# Side-chain replacements in a nanobody against a clostridial ubiquitin-like protein

The target is a ubiquitin-like domain-containing protein from Clostridia, or possibly one domain of it: METIIVELFVPATSSTFDFQLPSTGRVCDIVNEIIRILEATQQNLQFDKELPVLCDLEHGRSLNPAAFIAQTGIHDGSRLMLI

The starting binder is a nanobody, numbered sequentially along its chain: QVQLVESGGGLVQAGGSLRLSCAVSGRTESIYNAGWFRQAPGKEREFVATIRWSGGSTLYADSVKGRFTISRDTAKNMVFLQMNSLKIEDTALYYCAVITSAIYGGASYEASYNYWGQGTQVTVSS

Structure prediction before any mutation:
Amino acid sequence: METIIVELFVPATSSTFDFQLPSTGRVCDIVNEIIRILEATQQNLQFDKELPVLCDLEHGRSLNPAAFIAQTGIHDGSRLMLI
Amino acid sequence: QVQLVESGGGLVQAGGSLRLSCAVSGRTESIYNAGWFRQAPGKEREFVATIRWSGGSTLYADSVKGRFTISRDTAKNMVFLQMNSLKIEDTALYYCAVITSAIYGGASYEASYNYWGQGTQVTVSS
Repeated sequence: METIIVELFVPATSSTFDFQLPSTGRVCDIVNEIIRILEATQQNLQFDKELPVLCDLEHGRSLNPAAFIAQTGIHDGSRLMLI
Repeated sequence: QVQLVESGGGLVQAGGSLRLSCAVSGRTESIYNAGWFRQAPGKEREFVATIRWSGGSTLYADSVKGRFTISRDTAKNMVFLQMNSLKIEDTALYYCAVITSAIYGGASYEASYNYWGQGTQVTVSS
């Protein structure tokens, strides 16, 4: 049960959230769970049919949804954006 | 896959104390946080307190800080809420809940909690 804590900016809400994420698993599965939580907690927030993109703000790049999170360089304290 | 049973609720006079207990059973090896929420009649359910299973760090709603203490026994899979200096405003149905997902957006948000008990009633009278 190794986890990391990241800061997630969600432009649709103009807010930044703290999320605990696993240090293993695929980016796409992690994004699906983030969406579930955001839609359950934020009024009038729904994402389109396509999976939002998770971006690494420190390195200015989007993460490959098929990649394992361990391959992405994301670490405790990473600043991410969900678009 | 995880079951929670609250106990210890009841009728108590303002200024009094109660201790709530929550027994957690089933697949308990994945607990990240345990927390208490409450719902007064006609109100939305609100956060009361949470405790990180590993390390035991706590967070309290401002309305209960200094009066309530959350604790847990990881060996017995028990969660407790010691409620002191009770006020009429504390009257509510109190729920125990746990976070078992490695992914959650803050331990004060009820959407982060995967499993819930049925609640135990606390009634504070003057």

The target's site spans strand residues, including Thr16 through Pro22, and a helical surface from Ile30 to Thr41. In the nanobody's CDR3 loop, Ala102 rests on target Pro22, Ile103 nestles among target Leu21, Pro22, Ile30 and Glu33, and Tyr104 lies along target Gln20. Tyr32 in CDR1 meets target Met1.

All structures and binding outcomes here are computed predictions, not measurements. Each design modifies the best so far, called the working design.

## Ser30 to Ile and Tyr104 to His

Binder Ser30, which grazes target Met1, becomes Ile. Tyr104, which packs against target Gln20 and hydrogen-bonds to it, becomes His. The design ranks worse. It has no reliable placement on the target, so contacts cannot explain why.

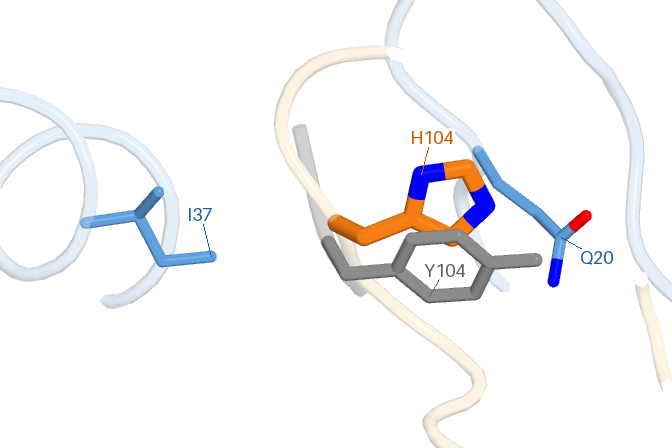
Tyr104 to His near target Gln20 and Ile37, with the old side chain gray, the new one orange and target residues blue. Each close-up shows one of several predicted models, with close polar atoms joined by dashes; the description keeps to bonds found in a majority of the models.

## Arg52 to Lys and Tyr104 to Gln

Lys replaces Arg52, a CDR2 residue brushing target Gln20, and Gln replaces Tyr104, which bonds to that same residue. The predicted effect is negative, and the binding geometry is uncertain. Both new side chains can hydrogen-bond, but perhaps not from the same angles.

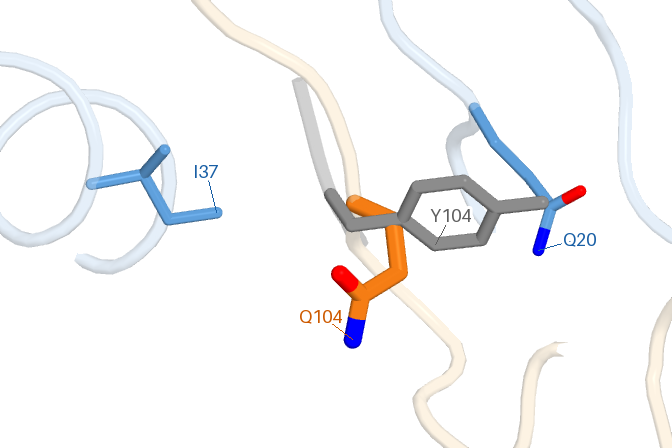
Tyr104 to Gln near target Gln20 and Ile37.

## Gly106 to Tyr and Tyr109 to Glu

In CDR3, Gly106 becomes Tyr and Tyr109 becomes Glu; the originals lightly touch target Asp18 and Thr41, respectively. The pair is predicted to weaken binding. No dependable complex emerges, though crowding or added negative charge near target Asp18 could contribute.

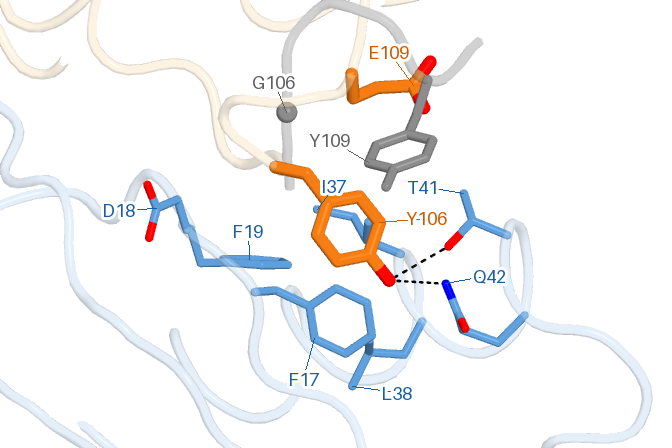
Gly106 to Tyr and Tyr109 to Glu around target Asp18, Phe19 and Thr41.

## Tyr32 to Asn and Ala111 to Leu

Binder Tyr32, resting on target Met1, becomes Asn. Ala111, skimming the target helix around Ile37 and Ala40, becomes Leu. The result is a predicted loss. With the nanobody's position unresolved, neither the missing ring nor the added bulk can be singled out.

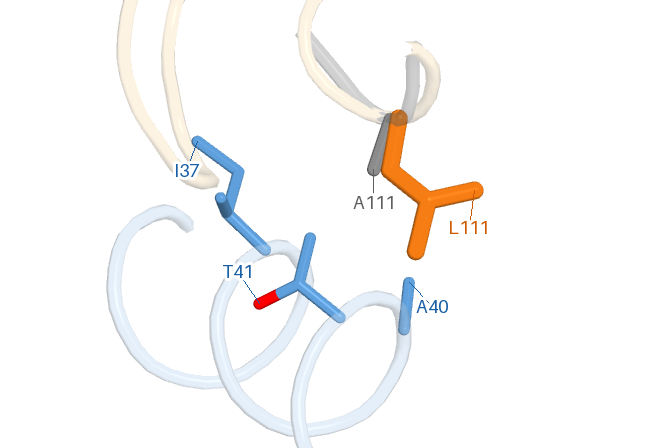
Ala111 to Leu, overlaid on the earlier pose, near target Ile37, Ala40 and Thr41.

## Glu29 to Leu and Gly105 to Leu

Leu replaces both Glu29, at the edge of target Met1, and Gly105, in faint contact with target Asp18, Phe19 and Ile37. This is computed to be unfavorable. The extra hydrophobic surface yields no convincing arrangement, leaving the cause open.

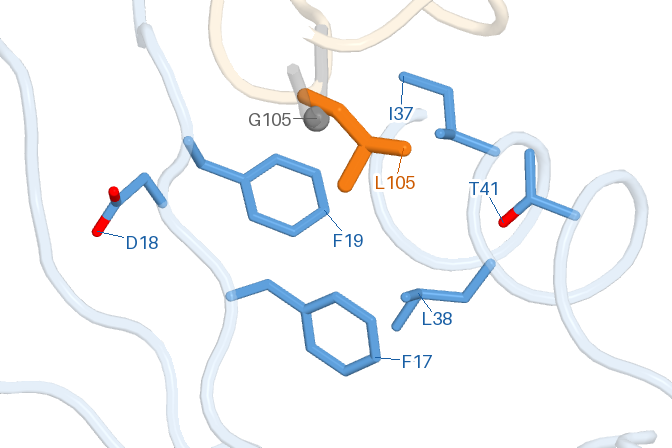
Gly105 to Leu near target Phe17, Phe19 and Ile37.

## Ser30 to His and Tyr104 to Arg

Binder Ser30, beside target Met1, becomes His, while Tyr104, against target Gln20, becomes Arg. The design ranks worse and has no well-defined pose. A flexible, charged chain may substitute poorly for the ring, although His30 could also be responsible.

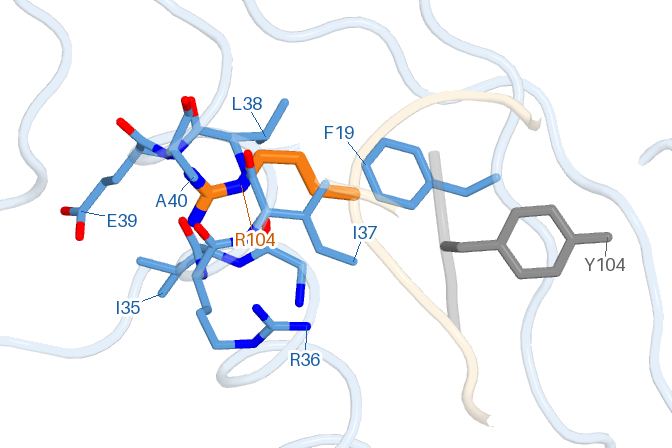
Tyr104 to Arg, overlaid on the earlier pose, with target Phe19 and Ile34 through Ala40.

## Tyr32 to Leu

Leu alone replaces binder Tyr32, which leans on target Met1. The predicted effect is negative, so the starting sequence remains the working design. The nanobody's placement becomes doubtful, suggesting that hydrophobicity alone does not reproduce what Tyr offers here.

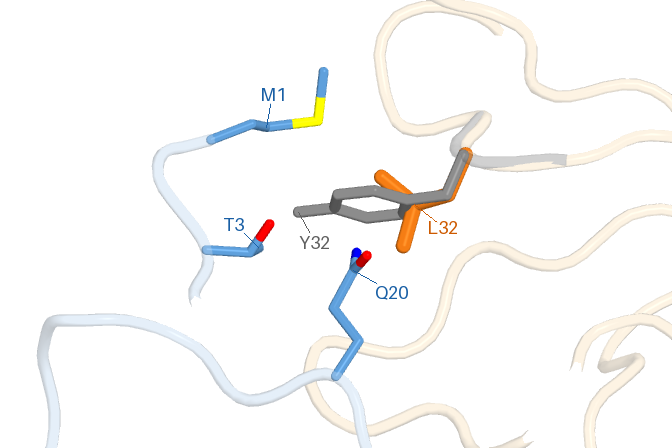
Tyr32 to Leu, overlaid on the earlier pose, near target Met1, Thr3 and Gln20.

## Tyr104 to Ser and Gly105 to Tyr

Binder Tyr104, the partner of target Gln20, becomes Ser. Gly105, which only brushes target Asp18, Phe19 and Ile37, becomes Tyr. The result is a large predicted gain, and this becomes the working design.

Tyr105 packs against target Phe17, Phe19, Ile37, Leu38 and Thr41, and hydrogen-bonds to Thr41 and Gln42. Ser104 keeps the backbone pairing with target Gln20. Elsewhere, binder Arg52 gains a hydrogen bond to target Thr3, the backbones of Ser101 and Ala102 bond to target Gln20, and Ile103 loses its packing on target Leu21.

The new ring probably fills a hydrophobic groove between strand and helix, with its hydroxyl reaching the polar rim. Its smaller neighbor may help the loop settle, but their contributions cannot be separated.

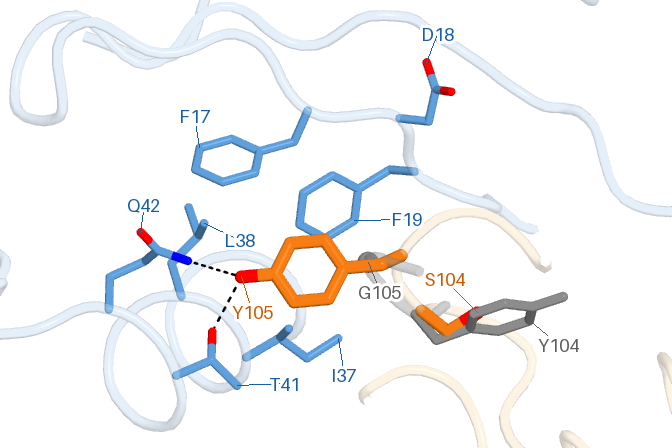
Gly105 to Tyr and Tyr104 to Ser with target Phe17, Phe19, Ile37, Leu38, Thr41 and Gln42.

## Ala107 to His and Ser108 to Glu

His replaces Ala107 and Glu replaces Ser108, CDR3 residues with no lasting target contact. The design ranks better, and both replacements are carried forward.

His107 lies against target Ile5 and Gln20 and hydrogen-bonds to the latter, as a flat, polar ring can. These contacts plausibly outweigh placing Glu108 near another negative charge, target Asp18.

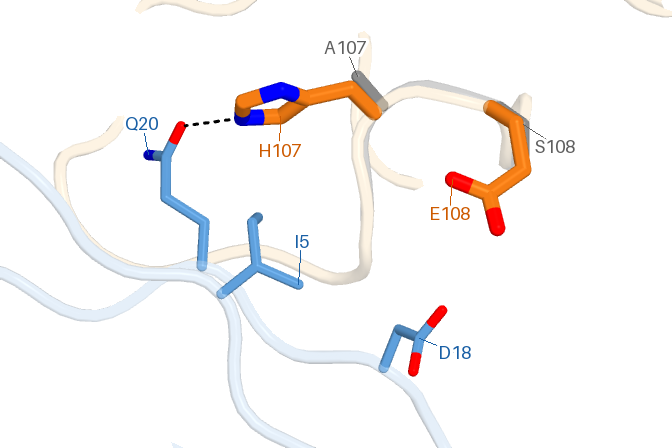
Ala107 to His and Ser108 to Glu near target Ile5, Asp18 and Gln20.

## Ser30 to Trp and Tyr32 to Leu

Binder Ser30, still grazing target Met1, becomes Trp. Tyr32, now covering target Met1 and Thr3, becomes Leu. The predicted loss is large, with no trustworthy pose. Leu32 was already unfavorable alone in the starting sequence; the role of Trp30 is unclear.

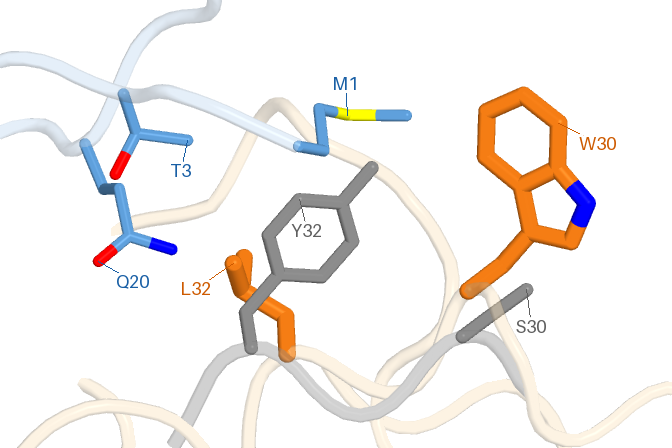
Tyr32 to Leu and Ser30 to Trp near target Met1, Thr3 and Gln20.

## Tyr32 to Lys and Tyr105 to Glu

Lys replaces Tyr32 over target Met1 and Thr3, and Glu replaces Tyr105 in the groove. The design ranks far worse.

Lys32 packs only on target Thr3. Glu105 retains target Phe19, Ile37 and the Thr41 hydrogen bond, but loses Phe17, Leu38 and Gln42. Binder Arg52 trades its bond to target Thr3 for a salt bridge with target Asp76. Putting a charge in the hydrophobic groove is probably costly, though both replacements shed contacts.

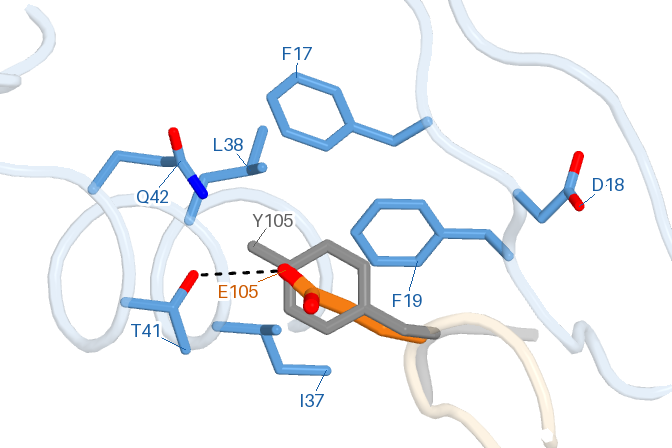
Tyr105 to Glu among target Phe17, Phe19, Ile37 and Thr41.

## Tyr32 to Arg

Binder Tyr32, spanning target Met1 and Thr3, becomes Arg. This is predicted to weaken binding. Arg32 keeps only the Thr3 contact, and binder Arg52 loses its hydrogen bond there, although Ser104 gains one to target Gln20. The ring seems to fit the target's N-terminus better.

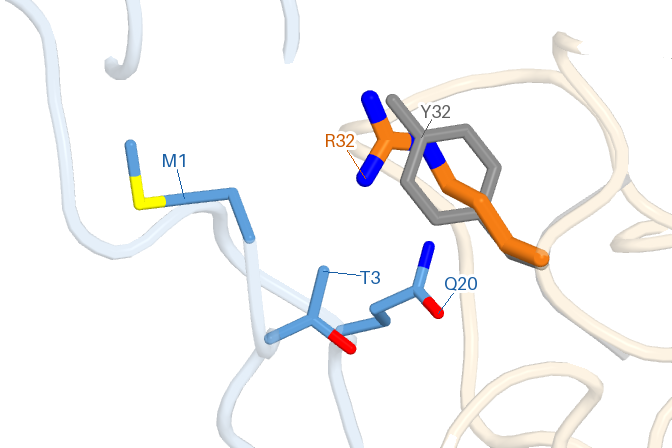
Tyr32 to Arg near target Met1, Thr3 and Gln20.

## Ile31 to Arg and Ala102 to Gly

Binder Ile31, just reaching target Met1, becomes Arg. Ala102, whose backbone bonds to target Gln20, becomes Gly. The predicted effect is strongly negative, and the complex is poorly defined. Gly may loosen the loop, or Arg may disturb CDR1.

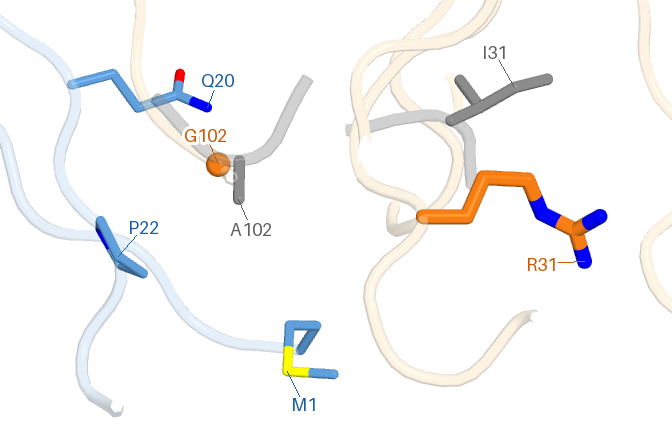
Ala102 to Gly and Ile31 to Arg near target Met1, Gln20 and Pro22.

## Ser104 to Tyr and Tyr105 to Pro

Binder Ser104, paired with target Gln20, returns to Tyr, while the groove-filling Tyr105 becomes Pro. This is computed to be highly unfavorable, with no clear binding mode. Pro lacks the aromatic ring and restricts the backbone, and a Tyr next door apparently cannot compensate.

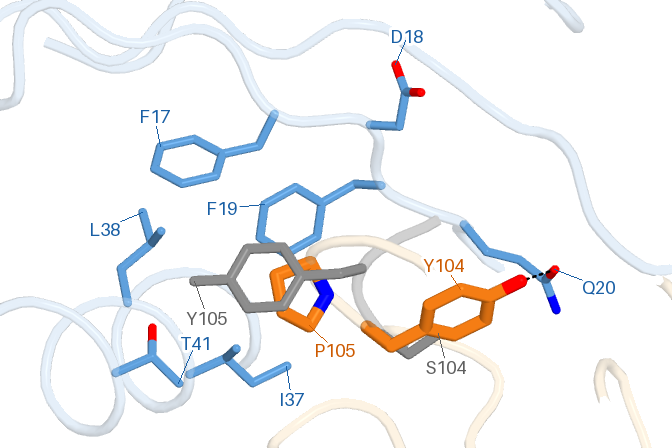
Tyr105 to Pro and Ser104 to Tyr near target Phe19, Gln20 and Ile37.

## Tyr32 to Met

Met replaces binder Tyr32 against target Met1 and Thr3. The design ranks far worse.

Met32 holds only target Met1. Binder Arg52 and Ile103 gain packing, but backbone hydrogen bonds disappear from Ser101 and Ala102 to target Gln20, and from Gly106 to target Asp18. Tyr32 may therefore help position CDR3 along the strand.

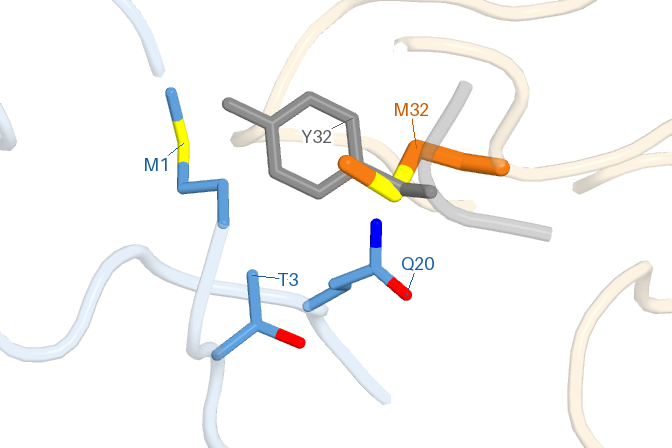
Tyr32 to Met near target Met1, Thr3 and Gln20.

## Ser104 to Asn

Binder Ser104, bonded backbone to backbone with target Gln20, becomes Asn. A predicted loss follows. That bond survives, but binder Ile103 no longer packs against target Ile37, so the larger side chain may nudge the loop.

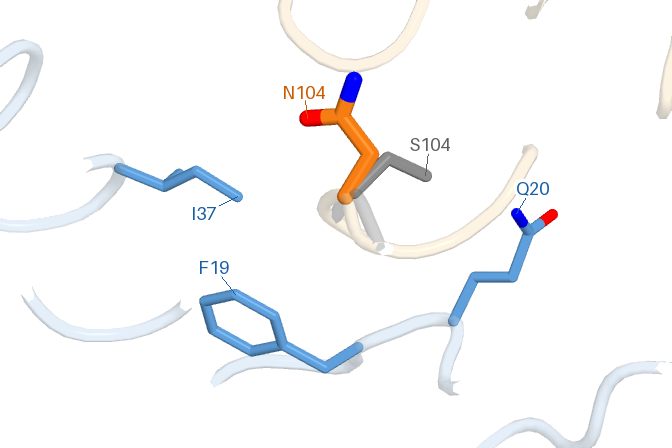
Ser104 to Asn near target Phe19, Gln20 and Ile37.

## Glu108 to Asn

Binder Glu108, close to the like-charged target Asp18, becomes Asn. The replacement is predicted to strengthen binding and is kept. Asn108 makes no persistent contact itself, but binder Tyr109 gains a hydrogen bond to the backbone of target Asp18. Removing the repulsion likely lets the loop sit closer.

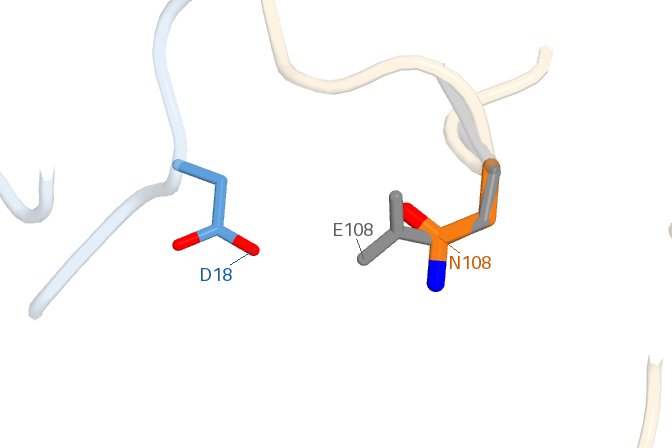
Glu108 to Asn beside target Asp18.

## The resulting nanobody

The best design carries Tyr104 to Ser, Gly105 to Tyr, Ala107 to His and Ser108 to Asn. It ranks far better than the start, and its interface is predicted with confidence.

Its sequence is: QVQLVESGGGLVQAGGSLRLSCAVSGRTESIYNAGWFRQAPGKEREFVATIRWSGGSTLYADSVKGRFTISRDTAKNMVFLQMNSLKIEDTALYYCAVITSAISYGHNYEASYNYWGQGTQVTVSS

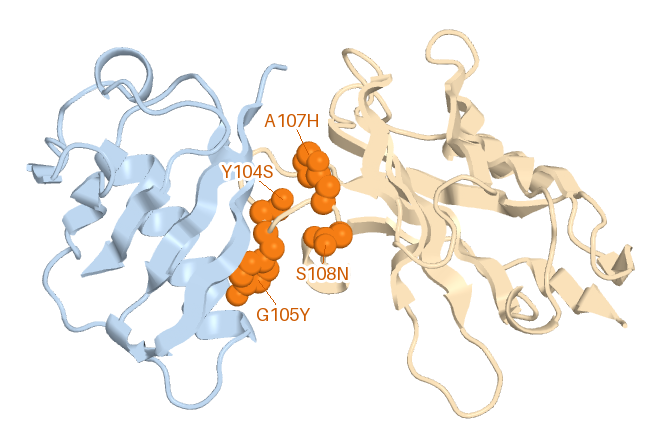
The whole final complex, with the target pale blue, the binder pale orange and side chains that differ from the start as orange spheres.

## What this target wants from a binder

The predictions favor a CDR3 that follows the target's strand while reaching toward its helix. Binder position 105 suits an aromatic ring with a polar tip, packing among target Phe17, Phe19, Ile37 and Leu38 and bonding to Thr41 and Gln42. Alongside it, a small Ser104 is preferred, and hydrophobic Ile103 covers target Pro22 and Ile30.

The binder's backbone supplies much of the hydrogen bonding, from positions 101, 102 and 104 to target Gln20 and from Gly106 to target Asp18. The polar rings of His107 and Tyr109 add packing and bonds along that strand. At the target's N-terminus, binder Arg52 donates hydrogen bonds and Tyr32 provides a broad surface; every design replacing that Tyr ranks worse.

The predictions argue against negative charge near target Asp18, and against Asn at binder position 104. Glu and Pro at 105 also look unsuitable, although each was tried only alongside another replacement.